# Substitutions in a minibinder against an Immunity protein 35 domain-containing protein

The target is an Immunity protein 35 domain-containing protein from Acaryochloridaceae, possibly a single domain of it.

Target sequence: MATDTLAELVGFPGGWLVGVSLDLEWGYQCWVITPERQVHTDGEFYENNVIALSAGRFLVEHSLEVE

Starting binder: SVLEEMAERMKKKAGKKAMKKMEKYAKKFAKTLEKMMKEKGMSEKEVMELLEEFEEAPEEKFFFALNRLHARAVRKYLPPEERVKALEEFFSPD

Structure prediction before any mutation:
């Protein structure tokens, strides 16, 4: 059974959150959590938690500006 | 050339949405793919498949699709140490 462990959770302006999880088989994933509590991901696994967090931050920052 | 066509398609997609930032990151993605074709053996067919998938993405998912397709190419064609550097550069703040 693969174990997903929350490695990091970081807050951003406007009530956005970025989560980072570790899948022992595939690596680190980012999760973008909207103020409305919808959860999104780019569907990719990254080499470390710092990169995964950067991917999530990128999505939050650009989604906020696109609105 | 294929690389020039790829860059032009990416630029047109971003330009049609009238968003300066989208155009910037479409160009960064095109440069990444060009490098992979030249240095890592990425085929023209695979580039065209990525472009088709990117063109199908809805505008509100532009950056999610960009992340996914960029990371997919990076993971497939770059060794682990090169992946970290490439991803750091791509995700760098403006």
């Amino acid at each position: 059974m693969a174990t997903d462990t929350l490695a990091e959770l970081v807050g951003f302006p406007g009530g956005w959150l970025v989560g980072v999880s570790l899948d022992l088989e595939w690596g680190y994933q980012c999760w973008v959590i909207t103020p409305e509590r919808q959860v999104h991901t780019d569907g990719e696994f990254y080499e470390n938690n710092v990169i995964a967090l950067s991917a999530g931050r990128f999505l939050v920052e650009h989604s906020l500006e696109v609105e | 050339s294929v690389l020039e066509e790829m860059a032009e398609r990416m630029k047109k997609k971003a330009g049609k949405k009238a968003m300066k930032k989208m155009e910037k990151y479409a160009k960064k993605f095109a440069k990444t793919l060009e490098k992979m074709m030249k240095e890592k053996g990425m085929s023209e067919k695979e580039v065209m498949e990525l472009l088709e998938e990117f063109e199908e993405a809805p505008e509100e998912k532009f950056f999610f699709a960009l992340n996914r397709l960029h990371a997919r190419a990076v993971r497939k064609y770059l060794p682990p140490e090169e992946r970290v550097k490439a991803l750091e550069e791509f995700f760098s703040p403006d």

All structures and effects on binding described here come from computation, and none has been measured.

## Leu87→Asp and Phe91→Tyr

Leu87→Asp with Phe91→Tyr, both in binder helix 5, is predicted to improve binding. Asp87 stays against target Ile51, and Tyr91 keeps an aromatic ring over target Ser54, Ala55 and Phe58 while adding a hydroxyl. Both positions lose target Tyr46, and binder Val84 and Glu88 leave Ile51, so the contacts do not explain the gain. This mutant becomes the reference, on which further substitutions are made and judged.

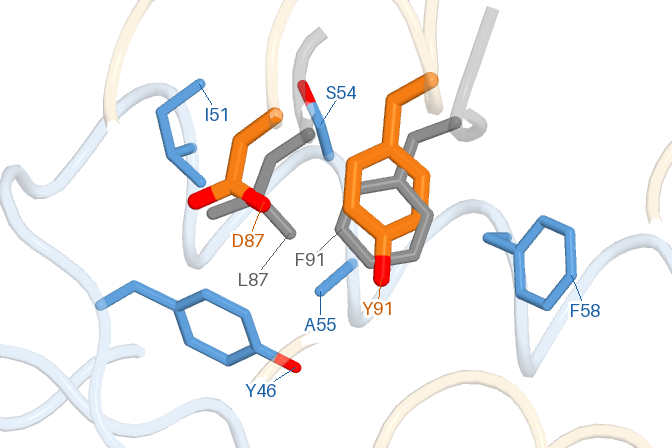
Phe91→Tyr and Leu87→Asp near target Tyr46, Ile51 and Phe58, with old side chains gray, new ones orange and target residues blue. These views use one predicted model apiece and draw its polar contacts as dashes; the text follows the consensus of the predictions, so the two can differ.

## Lys21→His and Arg68→Asn

The calculation strongly disfavors Lys21→His with Arg68→Asn. In the reference, Lys21 in helix 2 forms a salt bridge with target Glu65, and Arg68 in helix 4 lies against target Glu44. The mutant cannot be placed reliably on the target. Removing positive charge beside these glutamates is a plausible cause, though either substitution could be responsible.

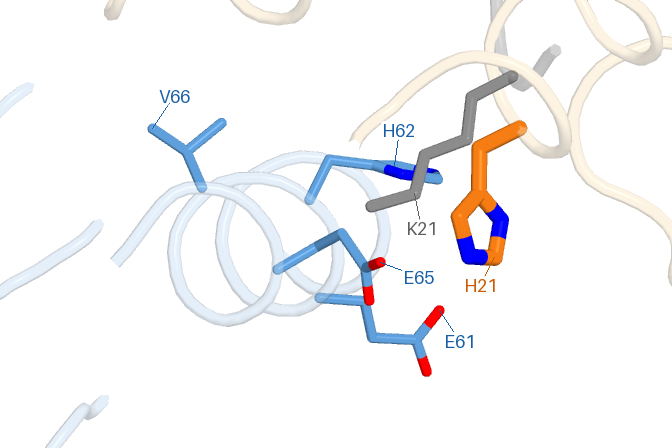
Lys21→His beside target His62 and Glu65.

## Lys21→Ser and Lys61→Glu

The mutant carrying Lys21→Ser and Lys61→Glu is predicted to bind better. Ser21 replaces the salt bridge to target Glu65 with a hydrogen bond, so this position can do without a positive charge. Loop residue 61 gives up its hydrogen bond to target His40 and finds no lasting partner. Their separate contributions are unknown, and both enter the reference.

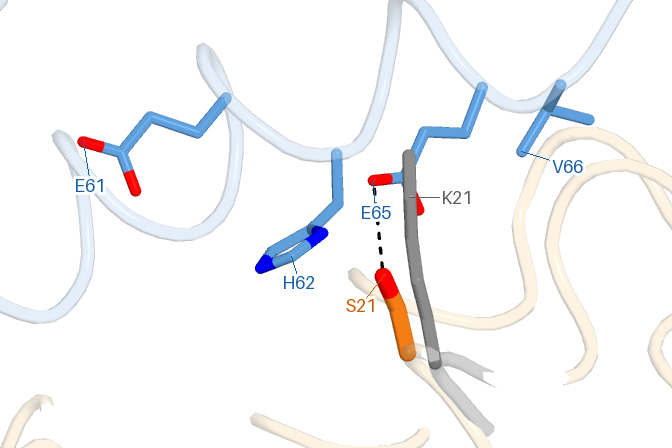
Lys21→Ser beside target His62 and Glu65.

## Glu60→Lys

Glu60→Lys is computed to be roughly neutral. Either side chain only grazes target Val66 from the binder's loop, which may be why reversing the charge matters little. Binder Arg75 loses a hydrogen bond to the backbone of target Trp26 at no evident cost. The reference keeps Glu60.

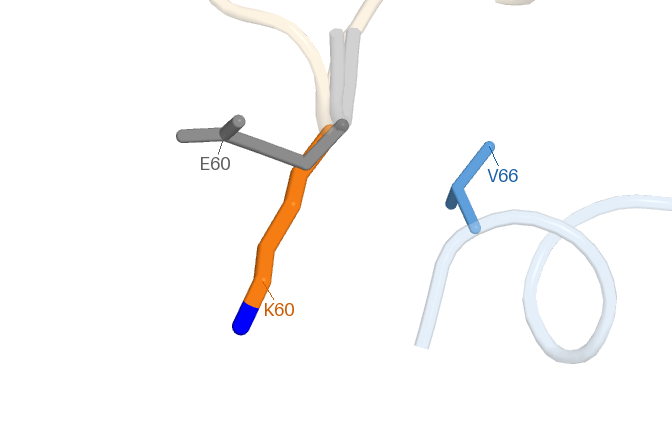
Glu60→Lys near target Val66.

## Arg75→Met and Tyr91→Val

For Arg75→Met with Tyr91→Val, the predicted effect is strongly negative, and no dependable complex emerges. Arg75 in helix 4 donates hydrogen bonds to the backbone of target Trp26 and Phe45, which a methionine side chain cannot do. Valine is probably too short to cover target Ser54, Ala55 and Phe58 as Tyr91 does. Either loss could account for the result.

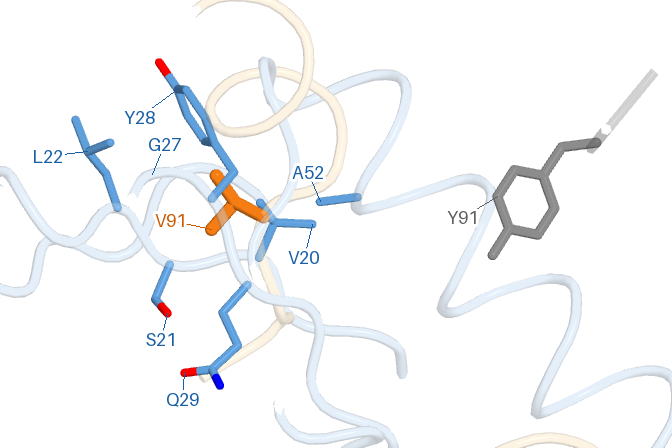
Tyr91→Val, overlaid on the reference pose, with target Val20, Tyr28 and Ala52.

## Phe64→Tyr and Tyr91→Val

Pairing Phe64→Tyr with Tyr91→Val is computed to be highly unfavorable and leaves the binder's position uncertain. Phe64 in helix 4 nestles among target His40, Thr41, Asp42 and Leu59, where an added hydroxyl may not fit. Val91 recurs from the previous mutant and is therefore a suspect, but neither mutant isolates it.

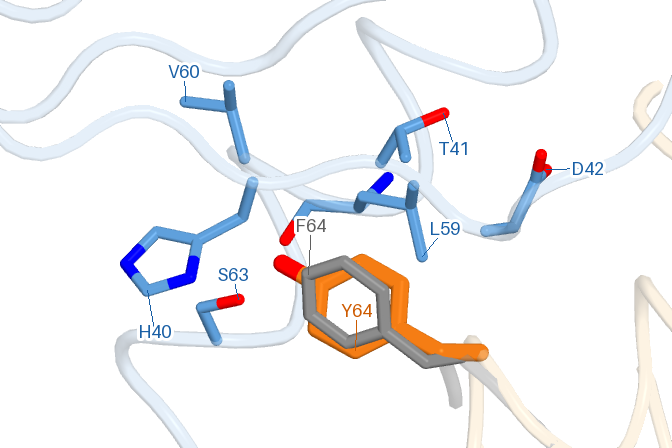
Phe64→Tyr, overlaid on the reference pose, with target His40, Asp42 and Leu59.

## Glu4→Lys

Glu4→Lys is predicted to impair binding. Neither residue at this helix 1 position keeps contact with the target. Elsewhere, binder Tyr25 gains target His62, while binder Ala71 leaves target Tyr46, Arg72 loses its salt bridge to target Glu44, and Arg75 loses its bond to target Trp26. The effect appears indirect, and Glu4 stays.

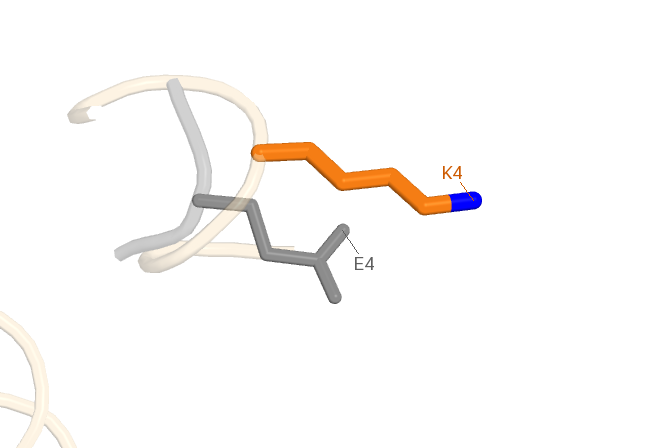
Glu4→Lys, with no target residue near enough to draw.

## Phe64→Val and Arg83→Pro

With Phe64→Val and Arg83→Pro, the binder is predicted to bind far worse, and its placement is unresolved. Valine would fill less of the space by target His40 and Leu59. Proline cannot form the salt bridge that Arg83 makes with target Glu47, and it may also distort helix 5.

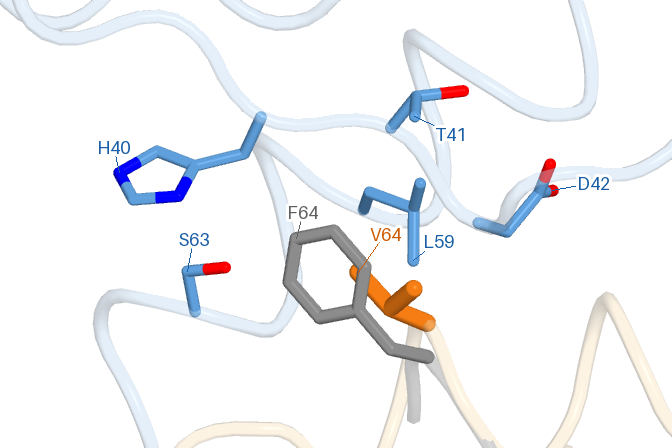
Phe64→Val, overlaid on the reference pose, with target His40, Thr41 and Leu59.

## Ala71→Glu and Tyr91→Trp

Ala71→Glu with Tyr91→Trp is heavily disfavored by the calculation, which gives no trustworthy arrangement. Ala71 in helix 4 fits against target Glu44 and Tyr46, where glutamate would add bulk and a repelling charge. Tryptophan keeps position 91 aromatic but may be too large for the surface at target Ser54, Ala55 and Phe58.

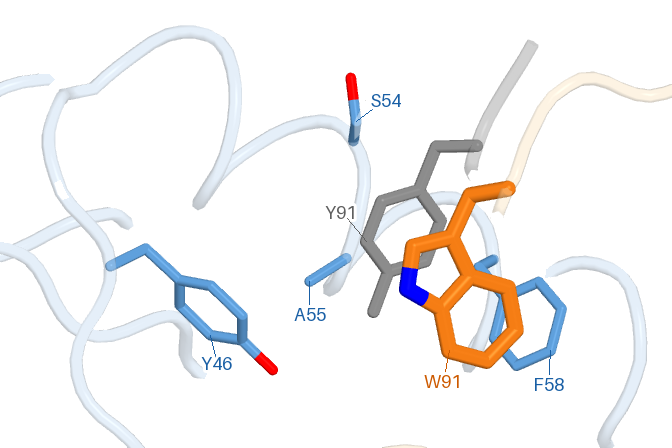
Tyr91→Trp, overlaid on the reference pose, with target Tyr46, Ser54 and Phe58.

## Phe63→Ile and Val84→Asn

Together, Phe63→Ile and Val84→Asn are predicted to impair binding severely, with no clear binding mode. In the reference, Phe63 in helix 4 meets target Phe58, His62 and Val66, and Val84 in helix 5 touches target Glu47. Isoleucine would forfeit ring-to-ring contact, while asparagine is polar and a poor helix former.

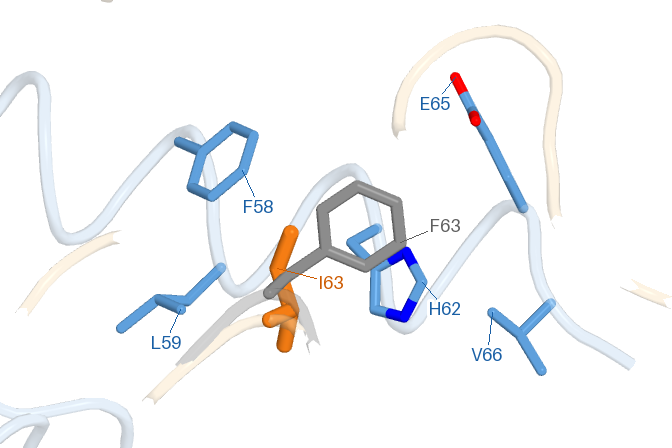
Phe63→Ile beside target Phe58, His62 and Val66.

## Phe63→Thr and Phe64→Glu

The predicted effect of Phe63→Thr with Phe64→Glu is large and negative, and the modelled complex is unreliable. These adjacent rings cover target Phe58, Leu59 and their neighbors. Replacing them probably strips away nonpolar contact while bringing a carboxylate close to target Asp42.

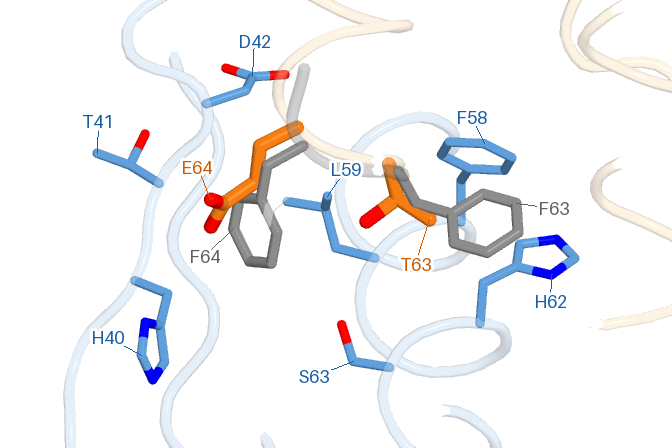
Phe63→Thr and Phe64→Glu facing target His40, Asp42, Phe58 and Leu59.

## Asn67→Phe and Arg83→Ala

Asn67→Phe with Arg83→Ala is computed to be very unfavorable, without a convincing docked structure. Asn67 in helix 4 lies against target Phe58 and Leu59 and hydrogen-bonds to target Asp42 and the Ala55 backbone. Phenylalanine is bulkier and cannot make those bonds, while Ala83 cannot form the salt bridge to target Glu47.

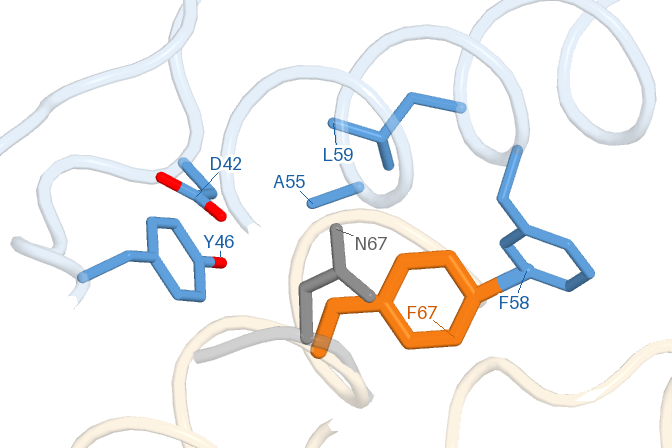
Asn67→Phe among target Asp42, Ala55 and Phe58.

## Asn67→Ile

On its own, Asn67→Ile is disfavored by the calculation. Ile67 still touches target Asp42, Ala55, Phe58 and Leu59, but the hydrogen bonds are gone. This suggests that filling the site is not enough: despite its nonpolar neighbors, the amide supplies partners for a carboxylate and a backbone group. Asn67 is retained.

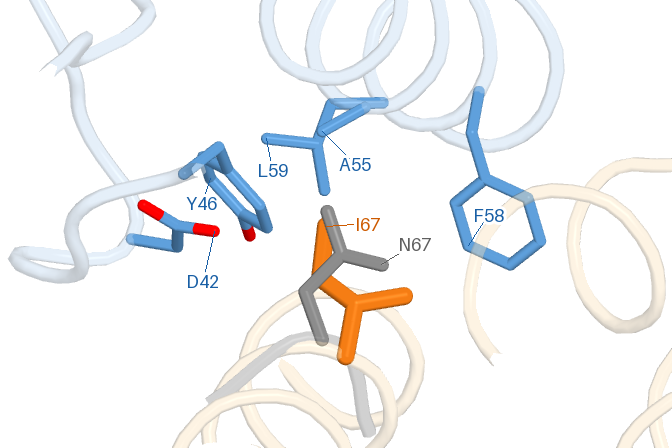
Asn67→Ile among target Asp42, Ala55, Phe58 and Leu59.

## Tyr25→Trp and Asn67→Asp

The mutant with Tyr25→Trp and Asn67→Asp is predicted to bind much worse and has no well-defined placement. Aspartate keeps the shape of Asn67 but trades its hydrogen-bond donor for a negative charge, which likely repels target Asp42. Enlarging Tyr25, which reaches target Phe58 from helix 2, could also contribute.

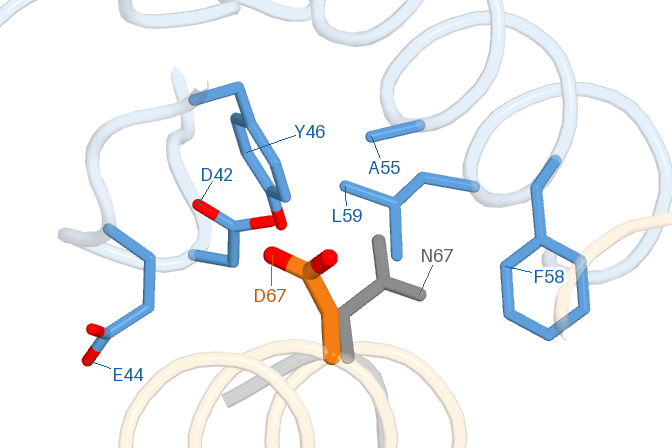
Asn67→Asp, overlaid on the reference pose, with target Asp42, Glu44 and Ala55.

## Arg68→His

Arg68→His alone has a strongly negative predicted effect. His68 keeps the contact with target Glu44 and even adds a hydrogen bond, but binder Arg72 loses its salt bridge to that glutamate. Glu44 seems better served by long, positive side chains than by a shorter, mostly neutral histidine. The reference keeps Arg68.

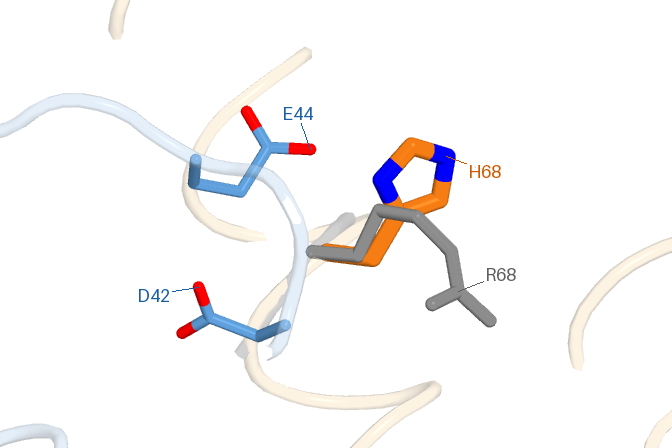
Arg68→His near target Asp42 and Glu44.

## Phe62→Ile

Phe62→Ile is favored by the calculation. At the start of helix 4, Phe62 has no persistent target contact, whereas Ile62 rests against target Val66. The meeting of these branched, nonpolar side chains plausibly explains the gain, which comes even though binder Arg75 loses its bond to target Trp26. Ile62 joins the reference.

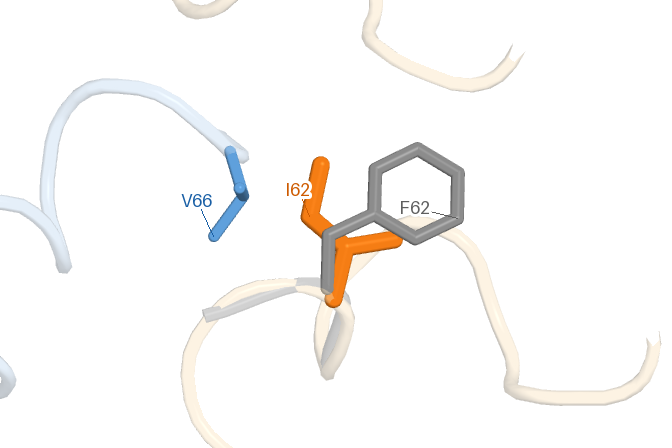
Phe62→Ile near target Val66.

## Tyr91→Phe

The reversion Tyr91→Phe is computed to be unfavorable. The ring keeps target Ser54, Ala55 and Phe58 and regains Tyr46, and binder Glu88 returns to target Ile51. However, hydrogen bonds disappear from binder Ser21 to target His62 and from binder Asn67 to the target Ala55 backbone. Tyr91 stays, and its hydroxyl may help indirectly by influencing how the binder sits.

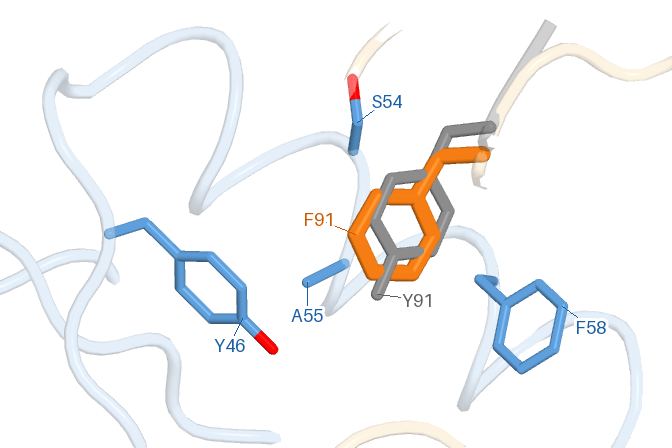
Tyr91→Phe beside target Tyr46, Ser54, Ala55 and Phe58.

## Ala18→Tyr and Asn67→Phe

The calculation strongly disfavors Ala18→Tyr with Asn67→Phe and finds no credible pose. Ala18 in helix 2 sits against target Glu65, where tyrosine may be crowded. Phe67 again removes the amide that bonds to target Asp42 and Ala55, a likely cost given the Ile67 result.

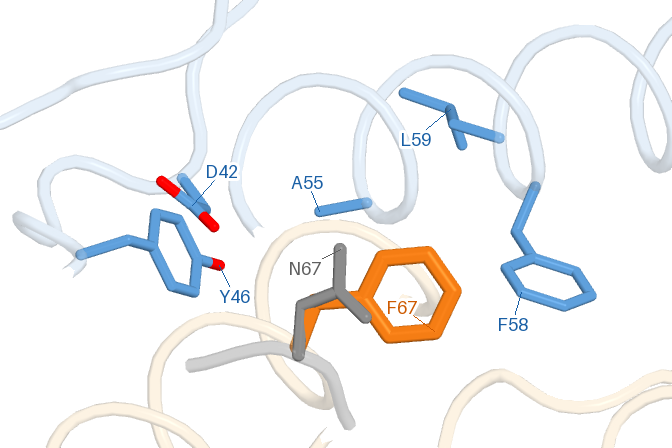
Asn67→Phe among target Asp42, Tyr46 and Leu59.

## Lys17→Tyr and Phe63→Tyr

Lys17→Tyr with Phe63→Tyr is predicted to impair binding greatly. Position 17 in helix 2 loses target Glu65, and Tyr63 keeps target Phe58 and His62 but loses Val66. Binder Ala18, Ser21 and Ile62 also lose their respective interactions with target Glu65, His62 and Val66. This whole edge appears to loosen, though the cause cannot be assigned to one substitution.

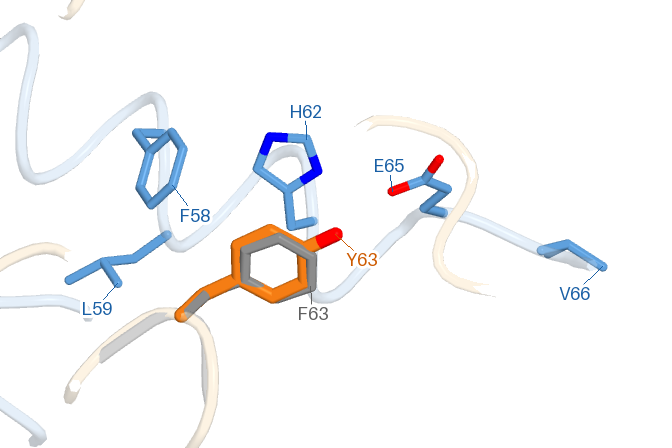
Phe63→Tyr beside target Phe58, His62, Glu65 and Val66.

## The resulting design and the target's preferences

The best design carries Lys21→Ser, Lys61→Glu, Phe62→Ile, Leu87→Asp and Phe91→Tyr. It is predicted to bind far better than the starting binder, and its interface is modelled with confidence.

Final binder: SVLEEMAERMKKKAGKKAMKSMEKYAKKFAKTLEKMMKEKGMSEKEVMELLEEFEEAPEEEIFFALNRLHARAVRKYLPPEERVKADEEFYSPD

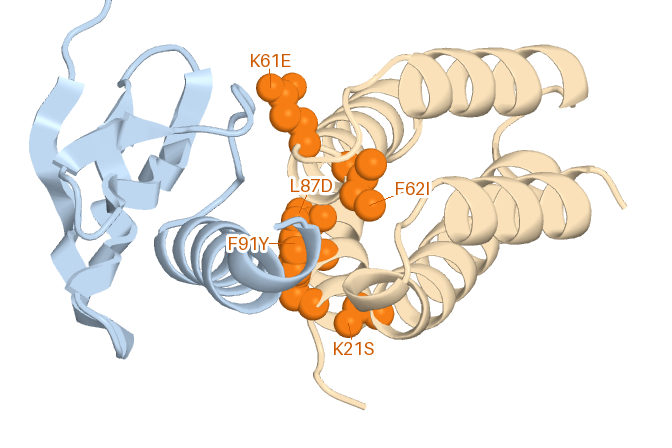
The final complex, with the target pale blue, the binder pale orange and side chains that differ from the start as orange spheres.

The predictions favor an aromatic center around target Phe58 and Leu59, supplied by binder Phe63, Phe64 and Tyr91, with the branched Ile62 reaching target Val66. Within that center, position 67 is best served by a neutral amide that bonds to target Asp42 and the Ala55 backbone. Around it, they favor keeping Arg68 and Arg72 by target Glu44, Arg83 by target Glu47, Arg75 by the target Phe45 backbone, and a small residue at 71. Lys17, Ala18 and Ser21 line target Glu65.

Single substitutions support Ile62, Asn67, Arg68, Tyr91 and, away from the interface, Glu4. The other preferences rest on paired substitutions or contacts alone. With that caution, the predictions argue against resizing the central rings, making positions 63 and 64 more polar, placing acids opposite target Asp42 or Glu44, and trading the hydrogen bonds of Asn67 for nonpolar bulk.